# Designing a minibinder against a Vallitalea isochorismatase

The target is isochorismatase from Vallitalea.

Target sequence: MKRAYLLIDYVYDFIDDQGVLSLGKRGQAIRPNILKVINDIKEKDETLYVCNDNHEKESYNYSPESKLFPLHCNKKGSKLAIDEELFSQIMPKRTYNISKVMYSSFNGTVLNLVLQQQGIRELVLMGVCTDICVLHTAIDAYNLGYEITVISDCCCGLTDEGHQFAINHFRNTLGANIITSKDI

Starting binder: GDKEVTLTPEEVKKIVKGDSSILDDMDPDIDLVREMAKDLLKVSKNYSKVILTVGKTGAIIAQFIEKKDN

All structures here, and all judgments of whether a change helps or harms binding, are computed rather than measured.

## 1. Variant E35Y+M36L+D39L+I61N

On the binder's third helix, Glu35 forms a salt bridge with target Arg94, Met36 rests on Arg94 and Tyr96, and Asp39 grazes Tyr96 and Gln118. On its third strand, Ile61 contacts target Met91, Thr95 and Asn97.

For this variant, binding probably deteriorates sharply, and no reliable complex emerges. Losing the salt bridge may contribute, but the four substitutions cannot be separated.

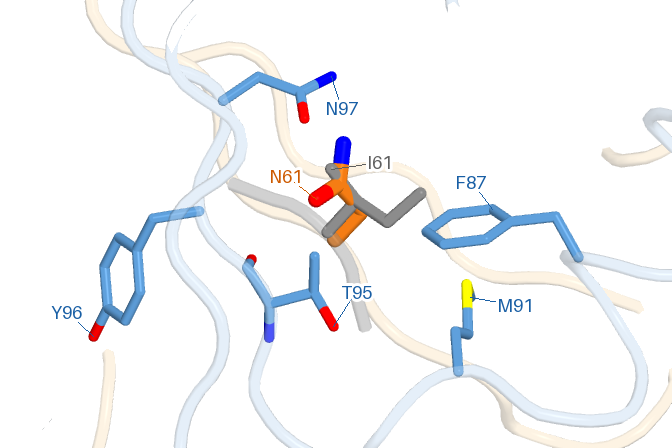
I61N overlaid on the earlier pose near target Met91, Thr95 and Asn97, with the old side chain gray, the new one orange and target residues blue. Throughout, dashed lines are the polar contacts of just the one model drawn; the text counts only contacts that most of the models share.

## 2. Variant A59I

Binder Ala59, in the third strand, sits against target Met91 and Lys93.

With A59I introduced, predicted affinity falls steeply, and the binder's placement becomes uncertain. A branched side chain may be too bulky where a methyl group fits.

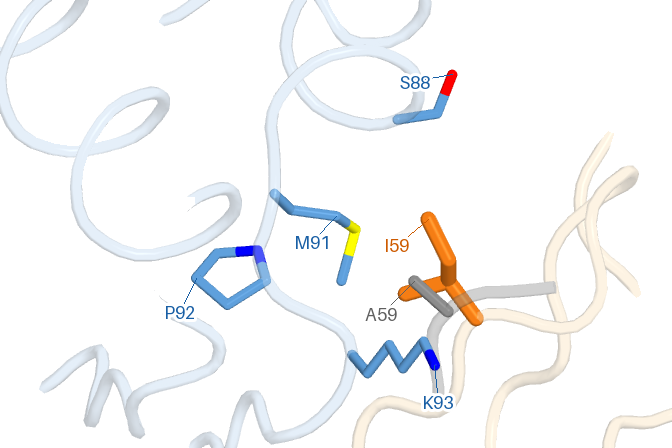
A59I beside target Ser88, Met91, Pro92 and Lys93.

## 3. Variant I60H

Binder Ile60 makes backbone hydrogen bonds with target Lys93 and Thr95, pairing the third strand with the target.

Assessed computationally, I60H badly underperforms the working design and has no dependable pose. Histidine has the same backbone groups, so the loss may be indirect: isoleucine favors strand geometry and could hold those groups in line.

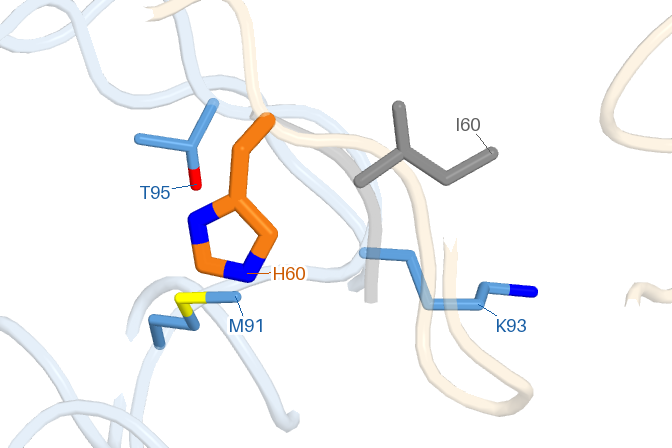
I60H overlaid on the earlier pose near target Met91, Lys93 and Thr95.

## 4. Variant E35L+T57S+A62S

Binder Glu35 pairs with target Arg94, and loop residue Thr57 brushes target Ser88 and Gln89. Binder Ala62 bonds through its backbone to target Thr95 and Asn97 and touches Tyr96.

By the model's reckoning, this variant is a far weaker binder, with no convincing docking. Removing the charge pair or placing a hydroxyl against the aromatic ring could each be costly.

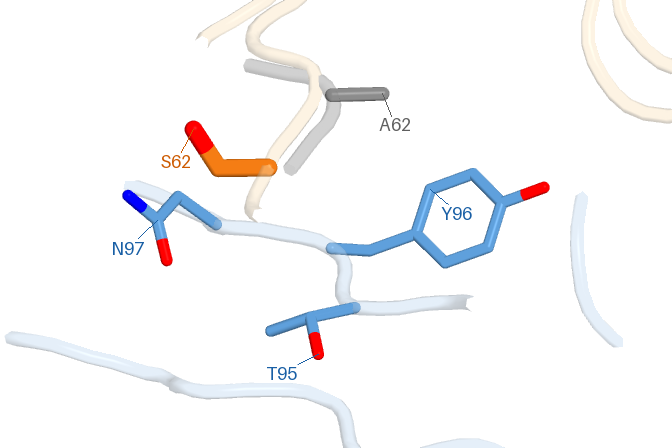
A62S overlaid on the earlier pose near target Thr95, Tyr96 and Asn97.

## 5. Variant A59R+I60L+F64S

Binder Ala59 and Ile60 lie along the target segment from Met91 to Thr95. Farther along the strand, binder Phe64 nestles among target Tyr96, Ile98, Val110 and Val114.

Binding probably deteriorates greatly, and the complex is unresolved. Serine would leave the hydrophobic patch uncovered and arginine could crowd position 59, though neither effect is isolated.

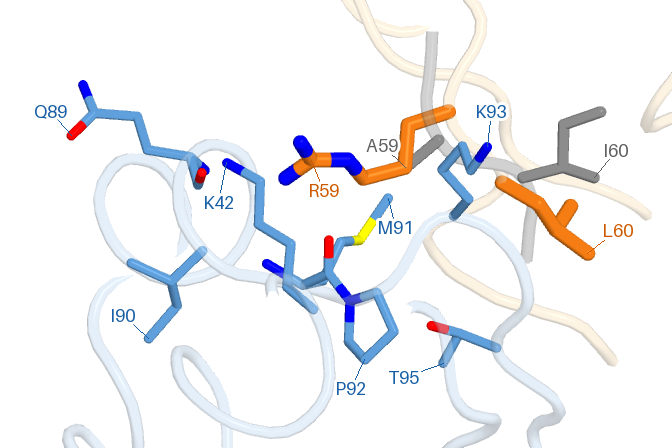
A59R+I60L overlaid on the earlier pose near target Lys42, Met91, Lys93 and Thr95.

## 6. Variant F64Y

This substitution adds a hydroxyl to binder Phe64, the ring facing target Tyr96, Ile98, Val110 and Val114.

With F64Y introduced, computed affinity drops heavily, and no trustworthy pose remains. The patch may lack room or a hydrogen-bond partner for the hydroxyl.

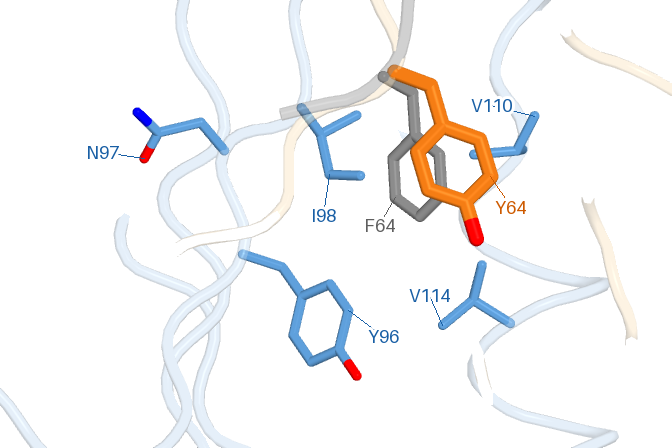
F64Y overlaid on the earlier pose near target Tyr96, Ile98, Val110 and Val114.

## 7. Variant A62R

Binder Ala62 sits within the strand pairing, touching target Tyr96.

In the prediction, A62R falls far short of the working design and lacks a settled placement. A long, charged side chain is probably hard to accommodate between the two proteins.

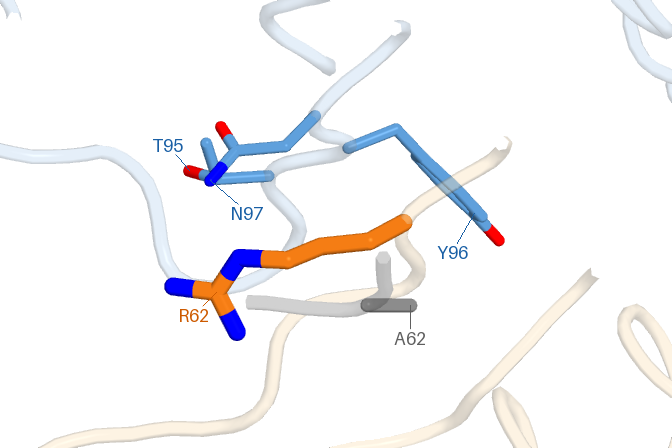
A62R overlaid on the earlier pose near target Thr95, Tyr96 and Asn97.

## 8. Variant V43M+A59F+F64Y

Val43, on the binder's third helix, meets target Leu113, Val114 and Gln117. Binder Ala59 touches target Met91 and Lys93, while Phe64 covers the hydrophobic patch.

The model rates this variant a much weaker binder and cannot dock it reliably. F64Y alone does similar damage, so little can be learned about the other two enlargements.

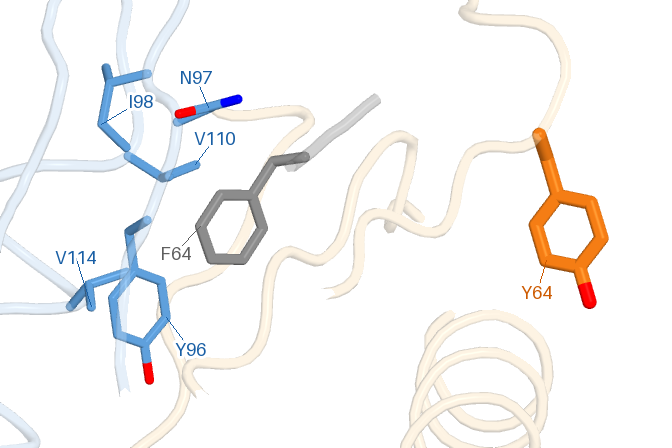
F64Y overlaid on the earlier pose beside target Tyr96, Ile98, Val110 and Val114.

## 9. Variant M36Q+K42Q+Q63Y

Binder Met36 lies on target Arg94 and Tyr96, binder Lys42 on target Gln117, and binder Gln63 on target Asn97.

For this variant, binding probably worsens severely, leaving the pose in doubt. Glutamine at 36 trades a nonpolar contact for an amide, which is one possible cause among the three.

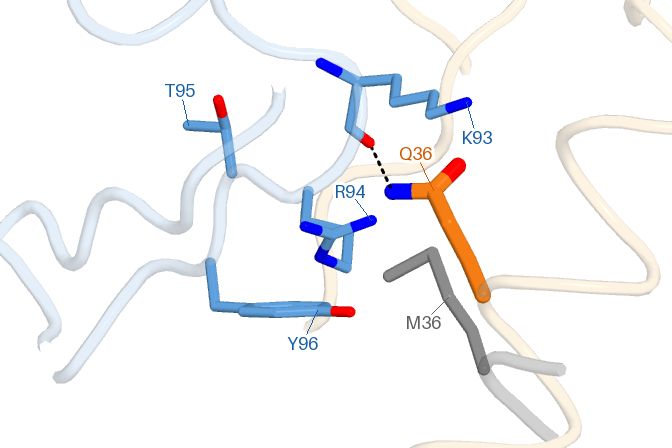
M36Q near target Lys93, Arg94, Thr95 and Tyr96.

## 10. Variant A62I

Binder Ala62 offers only a methyl group to target Tyr96, alongside its backbone bonds to Thr95 and Asn97.

With A62I introduced, predicted affinity rises, and this becomes the working design. Ile62 keeps the same partners, while binder Ile61 loses contact with target Asn97. Unlike arginine, isoleucine is nonpolar and beta-branched, so it may both cover Tyr96 better and steady the strand.

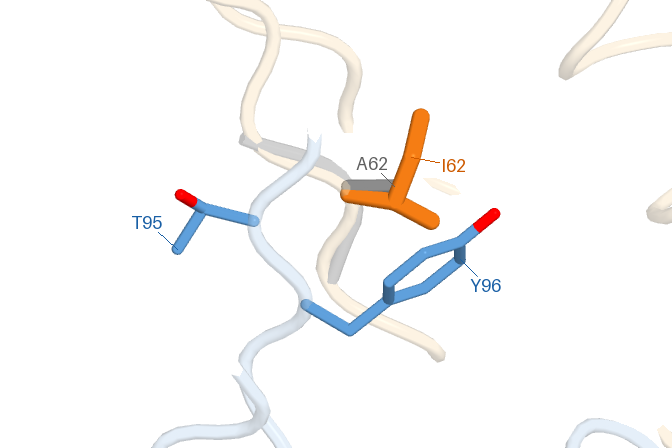
A62I beside target Thr95 and Tyr96.

## 11. Variant T57I+I60L+I61M+F64L

Binder Thr57 skims target Ser88 and Gln89, and Ile60 pairs with the target backbone. Binder Ile61 touches target Met91 and Thr95, and Phe64 occupies the hydrophobic patch.

The variant is predicted to underperform the working design by a wide margin, with no credible complex. Hydrophobicity alone seems insufficient: the strand loses two beta-branched residues and its aromatic ring at once.

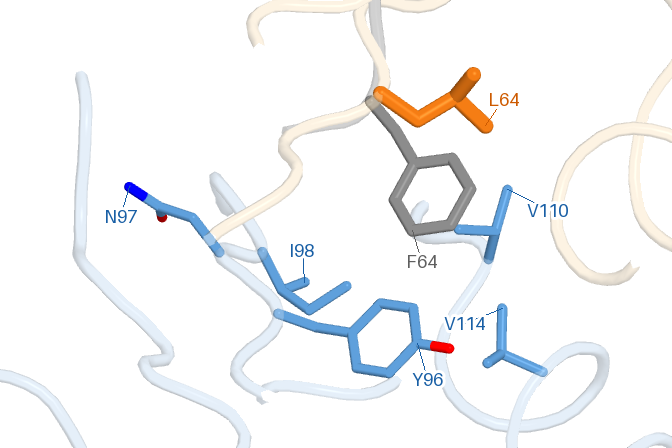
F64L among target Tyr96, Ile98, Val110 and Val114.

## 12. Variant Q63W

In the working design, binder Gln63 rests on target Asn97 and hydrogen-bonds to Ser99.

By the model's reckoning, Q63W is a weaker binder. Trp63 still contacts Asn97, but the Ser99 bond disappears, and in this setting the ring apparently does not make up for it.

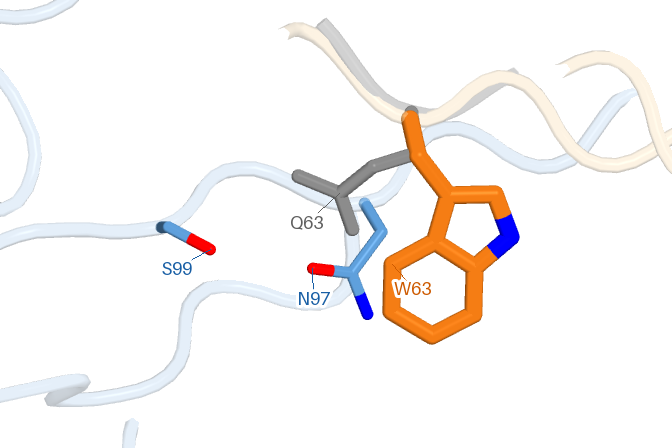
Q63W beside target Asn97 and Ser99.

## 13. Variant L32I+A59P+I62P+Q63E

Leu32, on the binder's third helix, lies against target Lys93 and Arg94. Binder Ala59, Ile62 and Gln63 line the paired strand, with Ile62 bonded to the backbone of target Thr95 and Asn97.

Binding probably deteriorates drastically, and no firm pose is found. Proline lacks a backbone amide hydrogen and distorts strands, making the two prolines the likeliest cause.

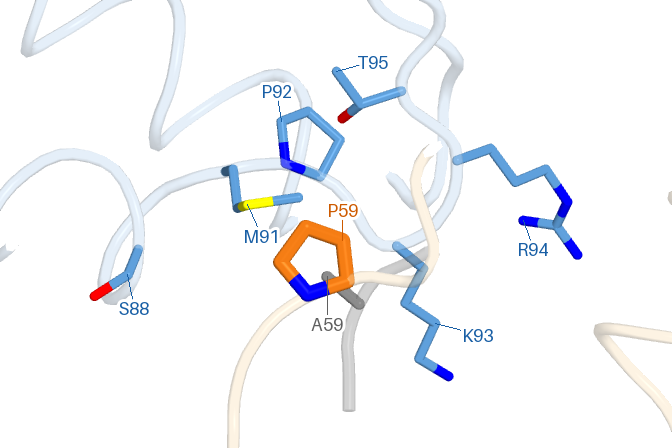
A59P overlaid on the earlier pose near target Ser88, Met91, Pro92 and Lys93.

## 14. Variant G55K+I62V+Q63A

Gly55, in the binder's second strand, has no consistent target contact. Binder Ile62 meets target Tyr96, and Gln63 meets target Asn97 and Ser99.

With these substitutions, computed affinity rises, and all three join the working design. Lys55 hydrogen-bonds to target Ser88 and lies against Ser88 and Met91. Val62 preserves the strand pairing and Tyr96 contact, while Ala63 only grazes Asn97. The added reach of Lys55 may outweigh the lost Ser99 bond, although its effect is not isolated.

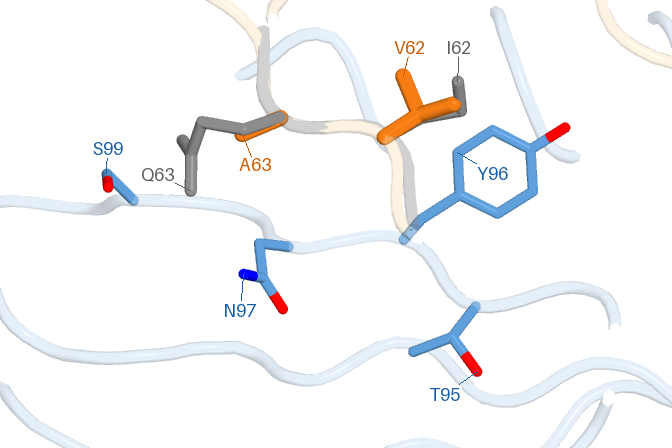
I62V+Q63A beside target Thr95, Tyr96, Asn97 and Ser99.

## 15. Variant K38E+K42G+I61N+A63W

On the binder's third helix, Lys38 has no lasting target contact and Lys42 leans on target Gln117. Binder Ile61 touches target Met91 and Thr95, and Ala63 just reaches Asn97.

Assessed by the model, this variant outperforms the working design and replaces it. Asn61 keeps the Met91 contact and hydrogen-bonds to Asn97, against which Trp63 now rests. Glu38 makes no steady contact, and Gly42 scarcely reaches Gln117. Binder Asp39 gains contact with target Gln118, and Val62 adds a backbone hydrogen bond to Asn97.

The richer contacts around Asn97 may explain the gain. Asn61 and Trp63 both appear in earlier losing variants, so context seems to matter; here tryptophan replaces alanine and has no Ser99 bond to forfeit.

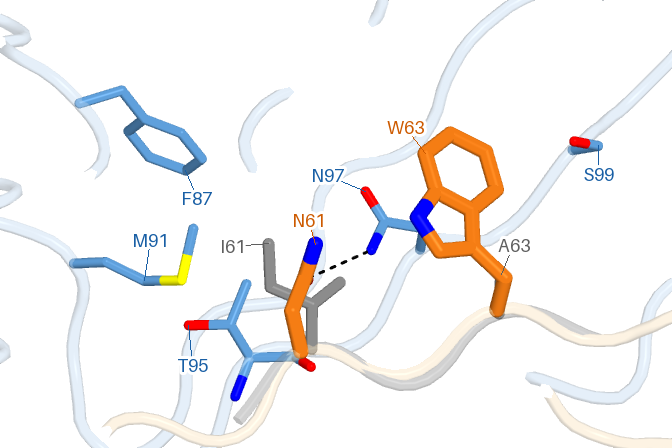
I61N+A63W near target Met91, Thr95, Asn97 and Ser99.

## 16. Variant G42D+A59K+I60V+F64L

Binder Gly42 sits at the edge of target Gln117, and Ala59 touches target Met91 and Lys93. Binder Ile60 pairs with the target backbone, and Phe64 covers the hydrophobic patch.

By the model's reckoning, this variant binds far more weakly. Asp42 hydrogen-bonds to Gln117, and Leu64 retains the patch and adds a backbone bond to Asn97. Lys59 bonds to the backbone of target Gln89 and Met91 but approaches the like-charged target Lys42. Val60 loses the strand hydrogen bonds, and the binder's Met36, Asn46 and Lys55 each lose an interaction. Repulsion and frayed pairing plausibly outweigh the new bonds.

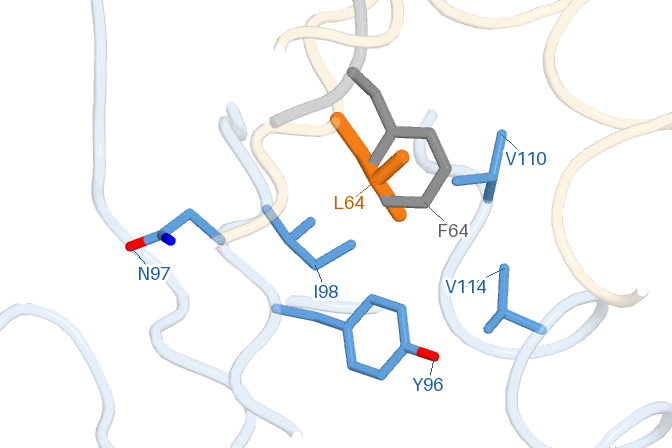
F64L beside target Tyr96, Asn97, Ile98, Val110 and Val114.

## 17. Variant M36F+K55M+V62A+W63Q

Binder Met36 contacts target Arg94 and Tyr96, and Lys55 bonds to target Ser88. Binder Val62 and Trp63 engage target Tyr96 and Asn97, respectively.

For this variant, binding probably deteriorates substantially. Phe36 and Gln63 keep the same partners, but Met55 touches only Met91. Ala62 loses the additional Asn97 bond, and binder Ala59 slips off Met91. Losing the Ser88 bond and the branching at 62 could together account for the decline.

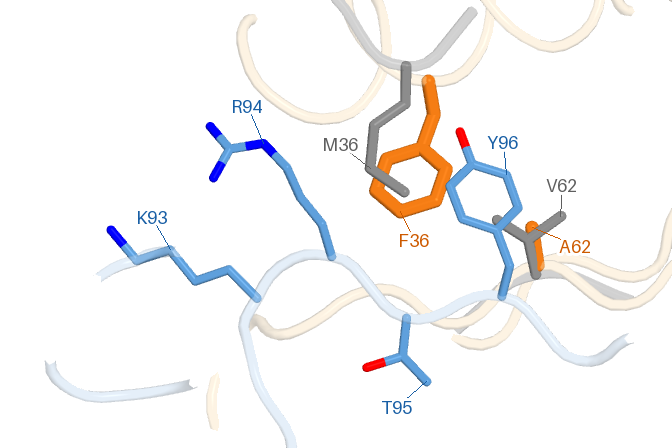
V62A+M36F near target Lys93, Arg94, Thr95 and Tyr96.

## The final design

The best design is variant 15, carrying K38E+K42G+G55K+I61N+A62V+Q63W relative to the start. It is predicted to bind far better than the starting binder, and its interface is modelled with confidence.

Final sequence: GDKEVTLTPEEVKKIVKGDSSILDDMDPDIDLVREMAEDLLGVSKNYSKVILTVKKTGAINVWFIEKKDN

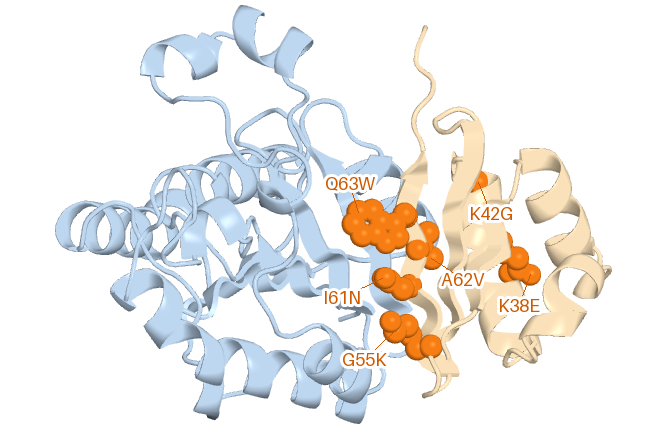
The whole final complex, with the target pale blue, the binder pale orange and side chains that differ from the start shown as orange spheres.

## What the target wants

The predictions favor a binder strand paired with target Lys93, Thr95 and Asn97 through the backbone of binder positions 60 and 62. They favor small alanine at 59, isoleucine at 60, a branched nonpolar residue at 62 against target Tyr96, and phenylalanine at 64 over target Tyr96, Ile98, Val110 and Val114.

The binder's third helix supplies the adjoining surface. Leu32 and Met36 cover target Lys93, Arg94 and Tyr96, Glu35 pairs with Arg94, Asp39 bonds to Gln118, and Val43 meets Leu113 and Val114. Binder Lys55 reaching target Ser88, and Asn61 and Trp63 meeting target Asn97, are favored only as parts of combinations.

The clearest things to avoid in the binder are isoleucine at 59, histidine at 60, arginine at 62 and tyrosine at 64, each predicted to be very damaging alone. Combined variants also argue against prolines in the paired strand and a positive charge at 59, near target Lys42.